# Side-chain swaps in an antibody Fv modelled against Bacillus CgeA

Target, the Bacillus protein CgeA (possibly a single domain): MFLCNLFGCSGTACHIFKNLLPGTVVTVTGKSGNIIGPATFTDFDANSCTVTLVEEISVSPPTTSVTKISCKEIESVTFII

Starting antibody Fv, heavy and light variable domains: VH: QVQLQESGGGLVNLGGSMTLSCVASGFTFDNAFMSWVRQTPEKTLELVAAIITVGNSTYYPDTLKGRVTISRDNAKKTLYLQMSSLNFEDTALYYCARIHSTYLPVEYWGQGTTVTVSS VL: DIELTQSPPSLPVSLGDQVSISCRSSQSHLYLNGIYFLHWYLQKPGQSPKLVIYKNSDRASGVPDRFSGSGSGTDFTLKISRVAAEDLGLYFCSQSLQLSLTFGSGTKLEIK

The two are predicted to dock like this:
């Protein structure tokens, strides 16, 4: 029986987002080396381990981009305490 | 072109309740960060409430928690503010506002609707 | 709670003057890579506020280059190199850390 020790979303980034306030601006580096940010953290779905990040990509008209990324695919999270 | 049109202001009795509305156009409303900001007669600006796009996440200043509610109807492109237990300090010009989603300044302001609390 | 204190509260000027408006924060606001979540608004008489400067130093769309913002730590400055009639009104600084928007006390720029 090896599943009794599952913690849902495991790892440092998942733990950070589990406790991070929505509305916090972050920059994340993915395990593939991709960088997302500055972006606003808006939601963490603990069932799918999914982090939602939102950016403004245009001002005329104002336009947002929504990025969803698994917290298990994030190498580092940078934000101000 | 961005437009924000507030309504629902007016006179309200001390201890009363009121709902403000804001109809938005000129941008994709469903993902926008929206807020209410008020300006007192002394010209002080104060955030009243904010709502972000996902999960209906809302923010309220500690001094207003429990008696204000921000909500949105994306089908109608309309933002709402419900206020209860109104006191004289709530007398102000109430602005509907769109917040820039990356750096979070208020990017666009409506014309405002005046709320006056009387006894 | 983050308080923003502006000075002076009133600034009488002549057109063409160079002016500076100060904003002091009760707390330091650093963001990733040195970007500050500090912004400036102008409210012209009878109008709604409008964004002038965001991220401390970036001009909003349509804002002339006579406007500049600077500062670090807790001390921030808005400068207008040659005041024009359309620049008159009430100036607010603001911070937006974690959607916790607060506004400065205001500075009225008016003709003496």
């Amino acid at each position: 029986m090896f599943l009794c020790n599952l913690f849902g979303c495991s790892g440092t980034a998942c733990h950070i987002f589990k406790n991070l306030l929505p509305g916090t601006v972050v920059t994340v580096t993915g395990k593939s080396g991709n960088i997302i940010g500055p972006a606003t953290f808006t939601d963490f779905d603990a069932n799918s381990c999914t982090v939602t990040l939102v950016e403004e990509i245009s001002v005329s008209p104002p336009t947002t981009s929504v990025t969803k990324i698994s917290c298990k695919e994030i190498e580092s999270v940078t934000f101000i305490i | 072109q961005v437009q924000l049109q507030e309504s629902g202001g007016g006179l309200v009795n001390l201890g009363g309740s009121m709902t403000l509305s804001c109809v938005a156009s000129g941008f994709t409303f469903d993902n926008a960060f929206m807020s209410w900001v008020r300006q007192t007669p002394e010209k002080t600006l104060e955030l009243v409430a904010a709502i972000i796009t996902v999960g209906n996440s809302t923010y309220y200043p500690d001094t207003l928690k429990g008696r204000v509610t921000i909500s949105r109807d994306n089908a109608k492109k309309t933002l709402y503010l419900q206020m209860s237990s109104l006191n004289f300090e709530d007398t102000a010009l109430y602005y509907c506002a769109r917040i820039h989603s990356t750096y979070l300044p208020v990017e666009y302001w409506g014309q405002g609707t005046t709320v006056t609390v009387s006894s | 709670d983050i308080e923003l204190t502006q000075s002076p509260p009133s600034l009488p000027v002549s057109l063409g003057d160079q002016v500076s408006i100060s904003c002091r924060s009760s707390q330091s606001h650093l963001y990733l890579n040195g970007i500050y979540f500090l912004h400036w608004y102008l409210q012209k008489p009878g109008q709604s506020p409008k964004l002038v400067i965001y991220k401390n130093s970036d001009r909003a769309s349509g804002v002339p280059d006579r406007f500049s913002g600077s500062g670090s730590g807790t001390d921030f400055t808005l400068k207008i190199s040659r005041v024009a009639a359309e620049d008159l009104g009430l100036y607010f600084c603001s911070q937006s850390l974690q959607l916790s928007l607060t506004f400065g006390s205001g500075t009225k720029l008016e003709i003496k």

The site comprised target strands carrying Val25, Thr40, Thr42, Glu56 and Ile80, with loop prolines at 22, 38 and 62. Residues are numbered sequentially along each chain, and binder residues are labelled heavy or light. All structures and binding effects were computed, so they are plausible estimates rather than measurements. Each variant was compared with the baseline, the best design up to that point.

## The heavy-chain loops and CDR-L1

The first swap was heavy Thr102→Tyr, at a CDR-H3 residue that lay against target Pro38 and hydrogen-bonded to the target Glu56 backbone. The model estimated that it diminished binding. No reliable pose emerged, perhaps because a long aromatic side chain could not reproduce threonine's short-range hydrogen bond.

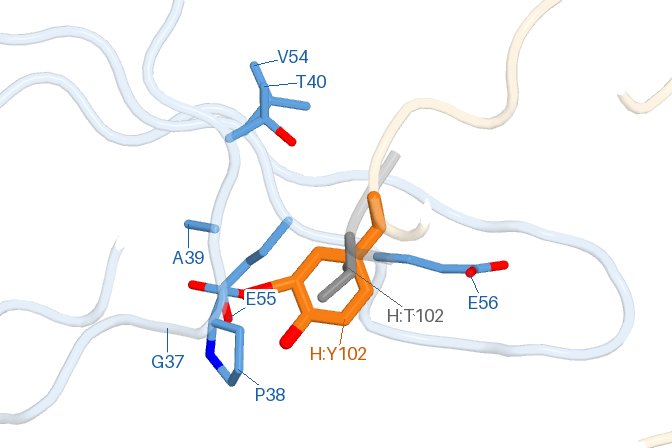
Heavy Thr102→Tyr near target Pro38 and Glu56, with the old side chain gray, the new one orange and target residues blue. Throughout, dashed lines are the polar contacts of just the one model drawn; a bond that most other predictions lack is treated as absent in the text.

Heavy Ile52→Arg was combined with light Tyr31→Leu. The isoleucine had contacted target Pro22 and Thr42, and the tyrosine target Val25, Pro38 and Ile80. With both in place, the binder was predicted to fall far short of the baseline. Its placement was uncertain. A long, charged arginine may suit this uncharged patch poorly, but the two effects could not be separated.

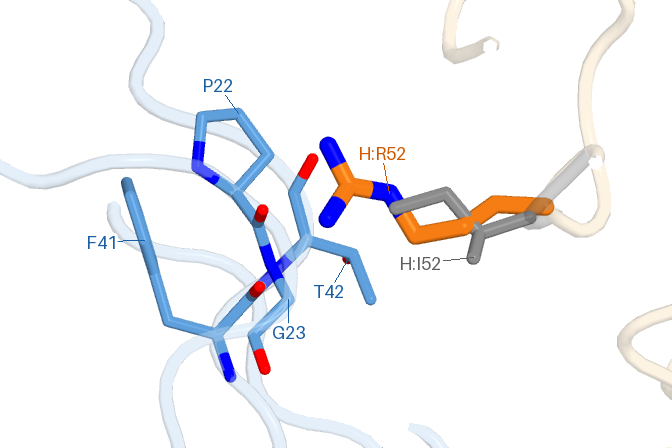
Heavy Ile52→Arg near target Pro22 and Thr42, with the variant overlaid on the earlier pose.

Heavy Thr102→Ala and heavy Tyr103→Glu replaced two neighbours that rested on target Pro38, the threonine also bonding to the target Glu56 backbone. The predicted result was a setback. The model found no dependable pose. Losing the threonine hydroxyl or the aromatic ring beside the proline could each have contributed.

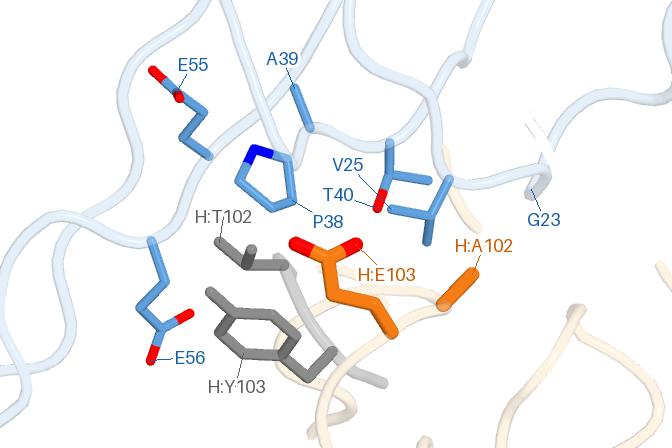
Heavy Thr102→Ala and Tyr103→Glu near target Pro38 and Glu56, superimposed on the earlier pose.

Heavy Phe33→Trp enlarged a ring seated on target Thr40, Thr42 and Val54, while light Leu32→Gly removed a side chain touching target Thr78. Together they lowered predicted affinity. The complex was poorly defined, and either crowding by the tryptophan or lost packing at the glycine might have been responsible.

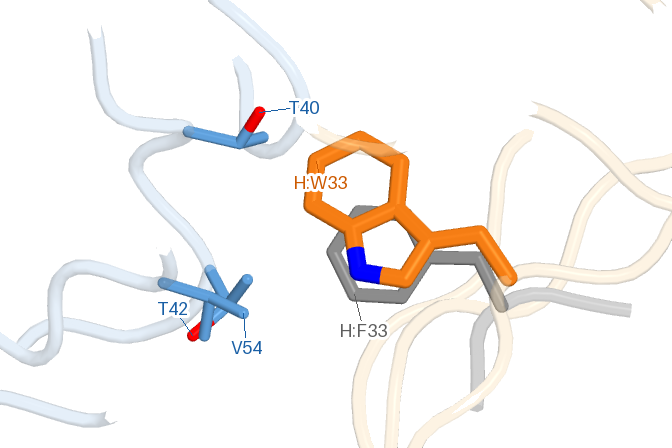
Heavy Phe33→Trp beside target Thr40, Thr42 and Val54.

Heavy Leu104→Trp altered a contact with target Val25. It was paired with light Tyr31→Leu, whose original ring spanned target Val25, Pro38 and Ile80. These changes sharply decreased the computed affinity. No trustworthy pose remained. Both swaps reshaped the surface facing target Val25, where tryptophan may have been too bulky.

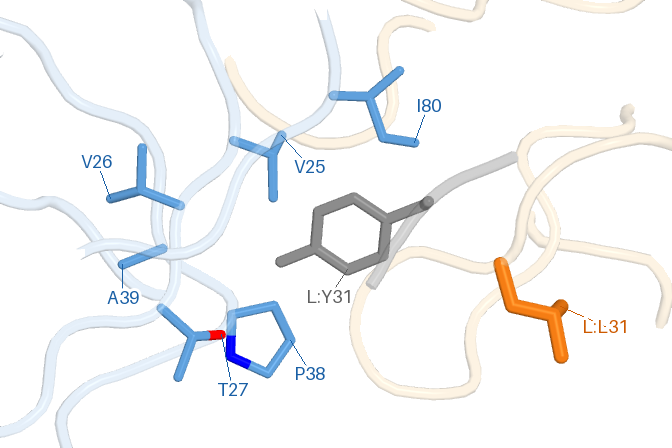
Light Tyr31→Leu near target Val25, Pro38 and Ile80.

## Around target Val25 and Ile80

Heavy Leu104→Gln and light Gln98→Asn changed residues that lay against target Val25 and Thr24, respectively. The model estimated that the pair boosted binding, and this variant became the baseline. Heavy Gln104 still touched target Val25 but added hydrogen bonds to target Thr40 and the Gly23 backbone. Light Asn98 retained target Thr24 and bonded to the backbone of target Val25 and Ile80. Heavy Val54 also gained a backbone hydrogen bond to target Thr42 and contact with target Thr52. Amides can both donate and accept hydrogen bonds, which probably suited these exposed backbone groups, although neither swap was tested alone.

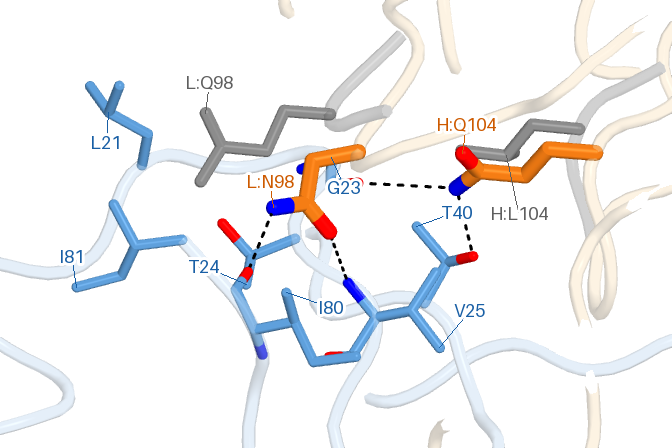
Light Gln98→Asn and heavy Leu104→Gln among target Gly23, Thr24, Val25, Thr40 and Ile80.

Light Tyr31→Val shortened a residue that by then only grazed target Ile80. With it in place, the binder was predicted to roughly match the baseline, which was retained. Valine made the same marginal contact, suggesting that the ring contributed little in this pose. Heavy Val54 lost its bond to target Thr42, while heavy Asn31 reached target Thr64 and light Leu32 reached target Pro38.

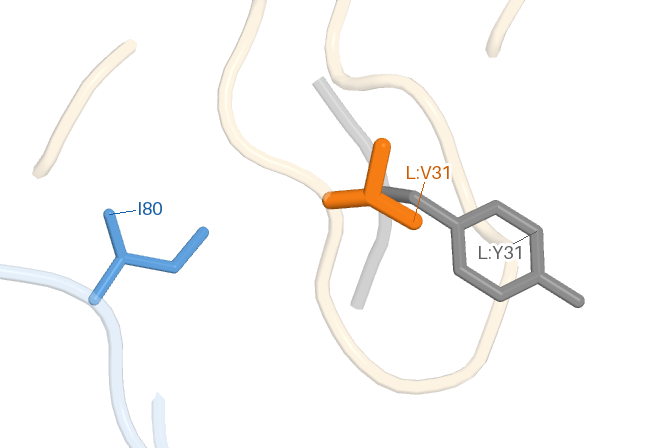
Light Tyr31→Val beside target Ile80.

Light Phe37→Tyr added a hydroxyl to a ring resting on target Val25. The predicted result was a large setback. The binder could no longer be placed with confidence, possibly because a polar group was costly to accommodate at this nonpolar contact.

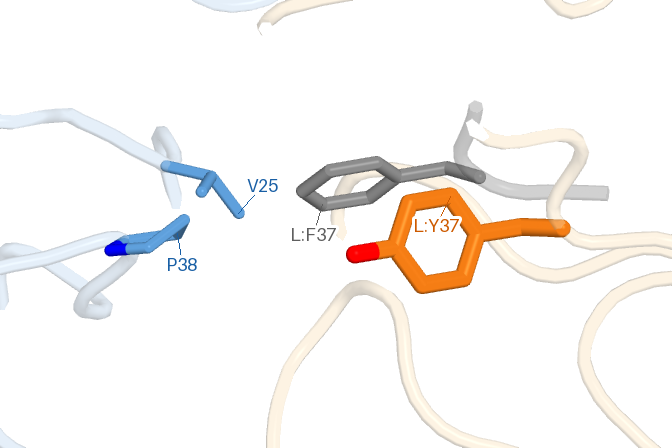
Light Phe37→Tyr near target Val25 and Pro38.

Light Asn98→Gln restored the original residue where asparagine had touched target Thr24 and bonded to the backbone of target Val25 and Ile80. Light Leu99→Thr accompanied it, replacing a contact with target Gly23. The pair lowered predicted affinity greatly. No convincing pose was obtained. The longer amide may have missed the backbone groups, but the starting design had docked with glutamine here, so the threonine could also have mattered.

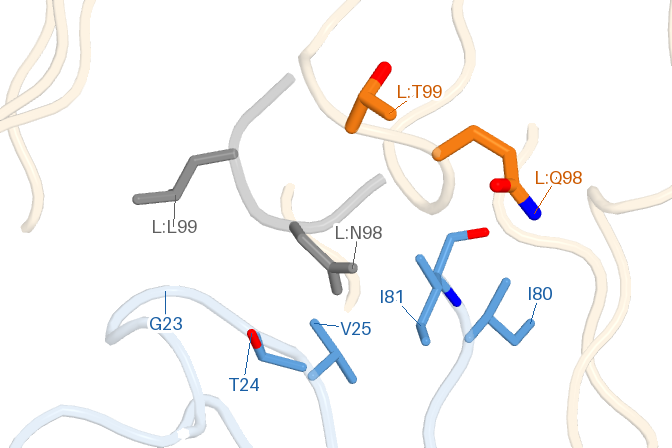
Light Asn98→Gln and Leu99→Thr near target Gly23, Thr24, Val25 and Ile80, overlaid on the earlier pose.

Heavy Phe33→Glu and light Leu32→Asn put polar groups in place of a ring on target Thr40, Thr42 and Val54 and a leucine on target Val25 and Ile80. The changes decreased computed affinity by a wide margin. The pose was unresolved, plausibly because nonpolar packing had been removed from both chains at once.

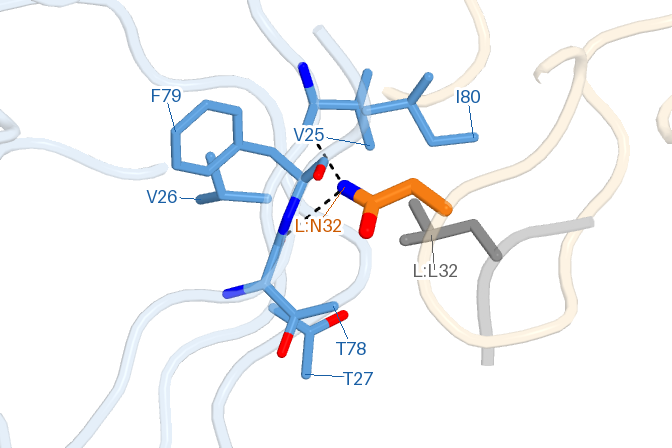
Light Leu32→Asn near target Val25, Thr78 and Ile80.

## Target Glu56, the Pro62 loop and the light-chain contacts

Heavy Arg98→Ser replaced a residue that formed a salt bridge with target Glu56 and lay against target Pro62. It came with light Leu32→Met, at the contact with target Val25 and Ile80. The model estimated that binding was greatly diminished. The serine made no lasting contact and the pose shifted: heavy Val2 and Phe27 left target Pro62, and heavy Phe33 left target Val54. Methionine kept the leucine's partners and added target Pro38 and Phe79, making the lost salt bridge the likelier, though unproven, cause.

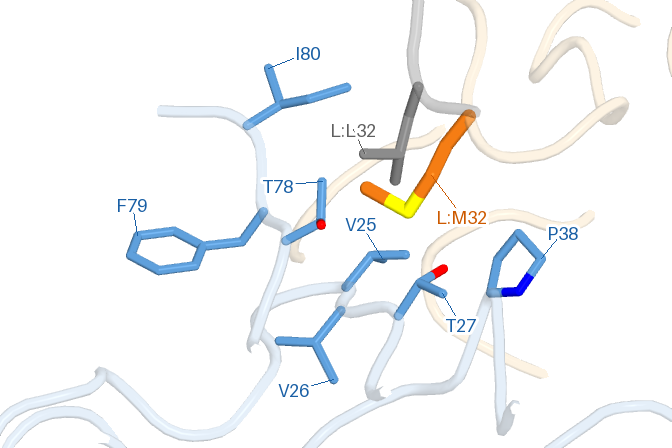
Light Leu32→Met among target Val25, Pro38, Phe79 and Ile80.

Heavy Tyr108→Phe was combined with light Leu99→Gln. The tyrosine had bonded to the target Val59 backbone and touched target Pro62, and the leucine had covered target Gly23. With these swaps, the binder was expected to underperform the baseline. Phenylalanine held no consistent contact, while glutamine lay against target Leu21. Heavy Ile52 also lost target Pro22, and heavy Val54 lost target Thr52. The missing hydroxyl may have loosened the fit, though its effect was not isolated.

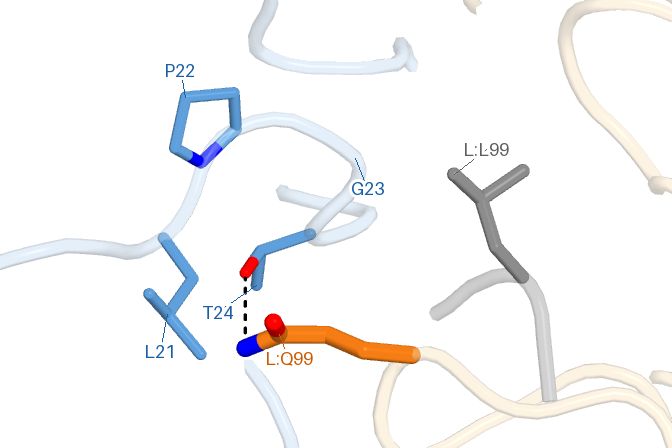
Light Leu99→Gln near target Leu21 and Gly23.

Heavy Ser101→Ala removed a hydroxyl that bonded to both the side chain and backbone of target Glu56. The serine's own backbone had bonded to target Thr40 and Glu56. The predicted result was a large improvement, and the variant became the baseline. Alanine kept the bonds made by its backbone and nestled against target Glu55 and Glu56. A methyl group probably fitted this close contact better: burying a hydroxyl means stripping away its water, a cost that its hydrogen bonds do not always repay.

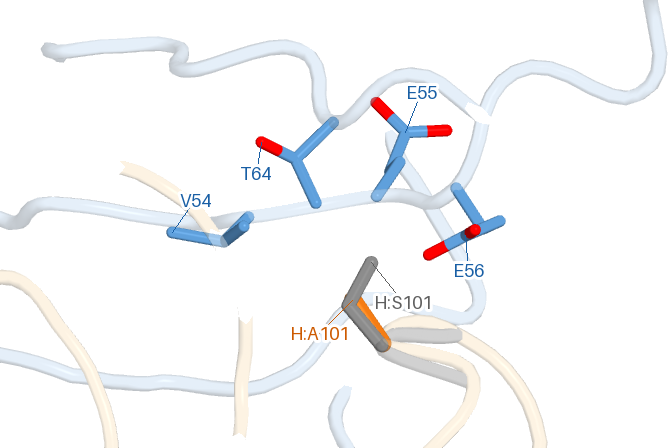
Heavy Ser101→Ala beside target Val54, Glu55 and Glu56.

## CDR-H1 and the surrounding loops

Heavy Asn31→Tyr changed a residue whose backbone hydrogen-bonded to target Thr64. The swap lowered predicted affinity. Tyrosine lay across target Thr64 and Val66, and heavy Ala101 gained contact with target Val54, but the hydrogen bond disappeared. The ring may have displaced the backbone, with the extra packing failing to compensate.

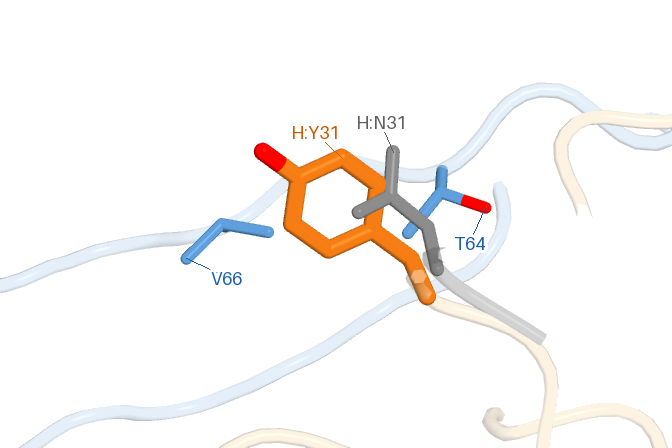
Heavy Asn31→Tyr near target Thr64 and Val66.

Heavy Phe33→Trp was then tested alone, at the ring seated on target Thr40, Thr42 and Val54. The change steeply decreased computed affinity. As in the other variants altering this residue, no reliable pose was found. The patch appeared to suit a nonpolar ring of phenylalanine's size, with too little room for tryptophan.

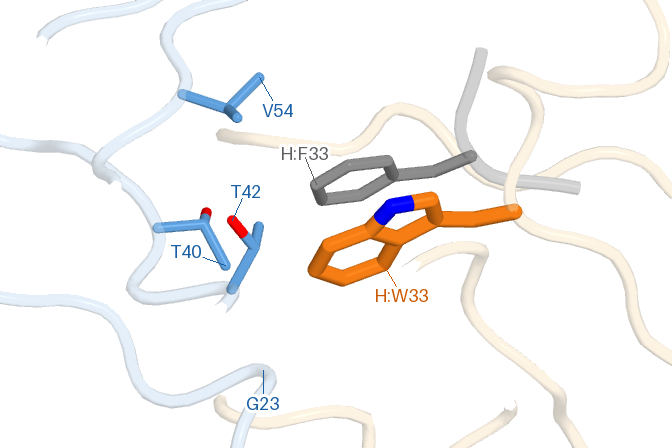
Heavy Phe33→Trp near target Gly23, Thr40, Thr42 and Val54.

Heavy Phe27→Tyr and light Phe37→Tyr added hydroxyls to rings that, respectively, brushed target Pro62 and rested on target Val25. The model estimated that they diminished binding. This time a pose persisted, with each tyrosine against the same partner. Light Leu97 gained target Val25, while heavy Ala101 lost target Glu55. The contacts explained little, although the result agreed with the earlier predicted penalty for light Tyr37.

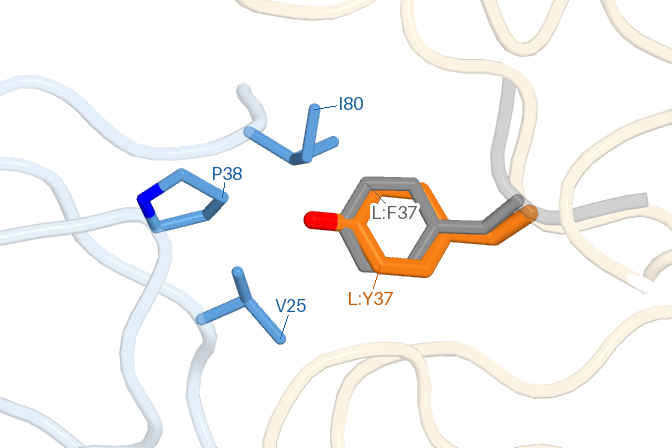
Light Phe37→Tyr near target Val25, Pro38 and Ile80.

Heavy Tyr103→Asn and light Tyr31→Phe replaced rings touching target Pro38 and Ile80, respectively. With both in place, the binder was predicted to trail far behind the baseline. Asparagine made no stable contact, and phenylalanine only skimmed target Ile80. Heavy Thr102 lost target Pro38, and heavy Ser57 lost target Pro22. Because light position 31 had earlier tolerated valine, loss of the ring against the proline seemed the more likely cause.

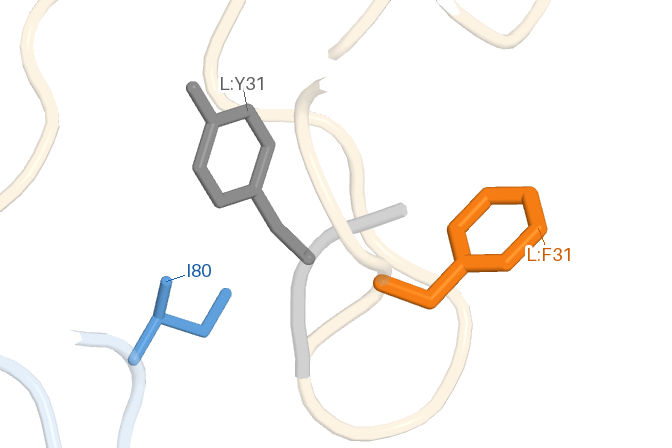
Light Tyr31→Phe beside target Ile80.

Heavy Val54→Ala was paired with light Leu97→Ile. The valine's backbone had bonded to target Thr42, and the leucine had touched target Ile80. The predicted result was a setback. Neither new residue kept a persistent contact. Alanine has the same backbone groups as valine, so a small change in loop position may have broken that bond, while isoleucine's different branching may have cost the other contact.

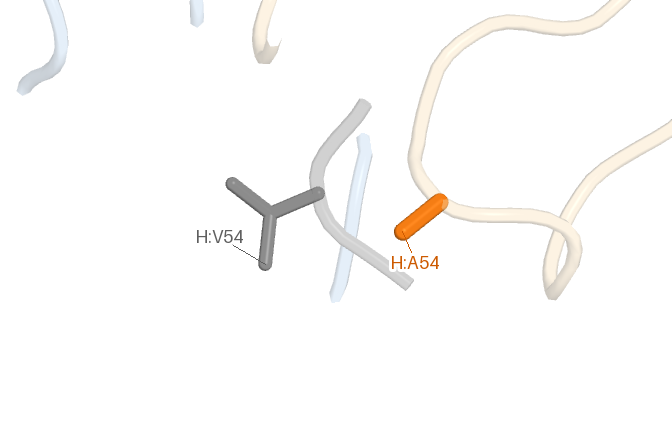
Heavy Val54→Ala, with the earlier binder overlaid on the new pose and no target residue near enough to draw.

## The complete interface

The best design carried heavy Ser101→Ala, heavy Leu104→Gln and light Gln98→Asn. It had a confidently modelled interface and was predicted to bind far better than the starting Fv.

Final sequence: VH: QVQLQESGGGLVNLGGSMTLSCVASGFTFDNAFMSWVRQTPEKTLELVAAIITVGNSTYYPDTLKGRVTISRDNAKKTLYLQMSSLNFEDTALYYCARIHATYQPVEYWGQGTTVTVSS VL: DIELTQSPPSLPVSLGDQVSISCRSSQSHLYLNGIYFLHWYLQKPGQSPKLVIYKNSDRASGVPDRFSGSGSGTDFTLKISRVAAEDLGLYFCSQSLNLSLTFGSGTKLEIK

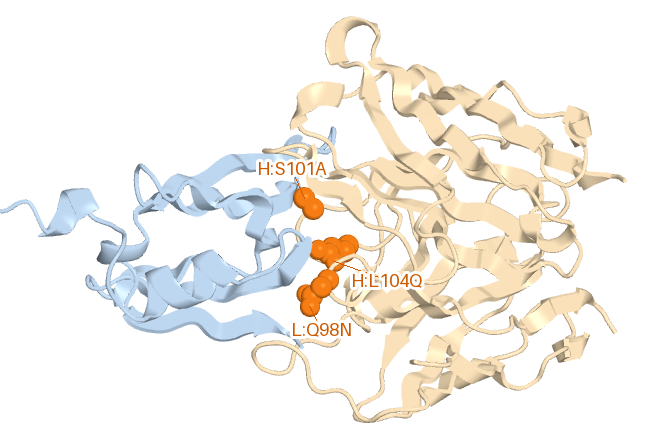
The final complex, with the target pale blue, the binder pale orange and side chains differing from the start shown as orange spheres.

Around target Glu56, the predictions favored a small nonpolar residue at heavy 101, with its backbone bonded to target Thr40 and Glu56. This was the only gain traced to a single swap. They also favored keeping threonine at heavy 102 and, on evidence from paired swaps, the arginine salt bridge at heavy 98. Along target Gly23, Val25 and Ile80, they favored a pair of amides able to reach the backbone: glutamine at heavy 104 and asparagine at light 98.

The preferred packing residues were phenylalanine at heavy 33, over target Thr40, Thr42 and Val54, and at light 37, over target Val25. Paired swaps gave more tentative support to tyrosines at heavy 103 and 108 against target Pro38 and Pro62, and to nonpolar side chains at heavy 52 and 54 and light 32, 97 and 99. Light 31 tolerated valine once the amides were present. The predictions argued against added bulk at heavy 31, 33 and 102, a hydroxyl at heavy 101 or light 37, and charged or polar replacements for the rings that packed on the target.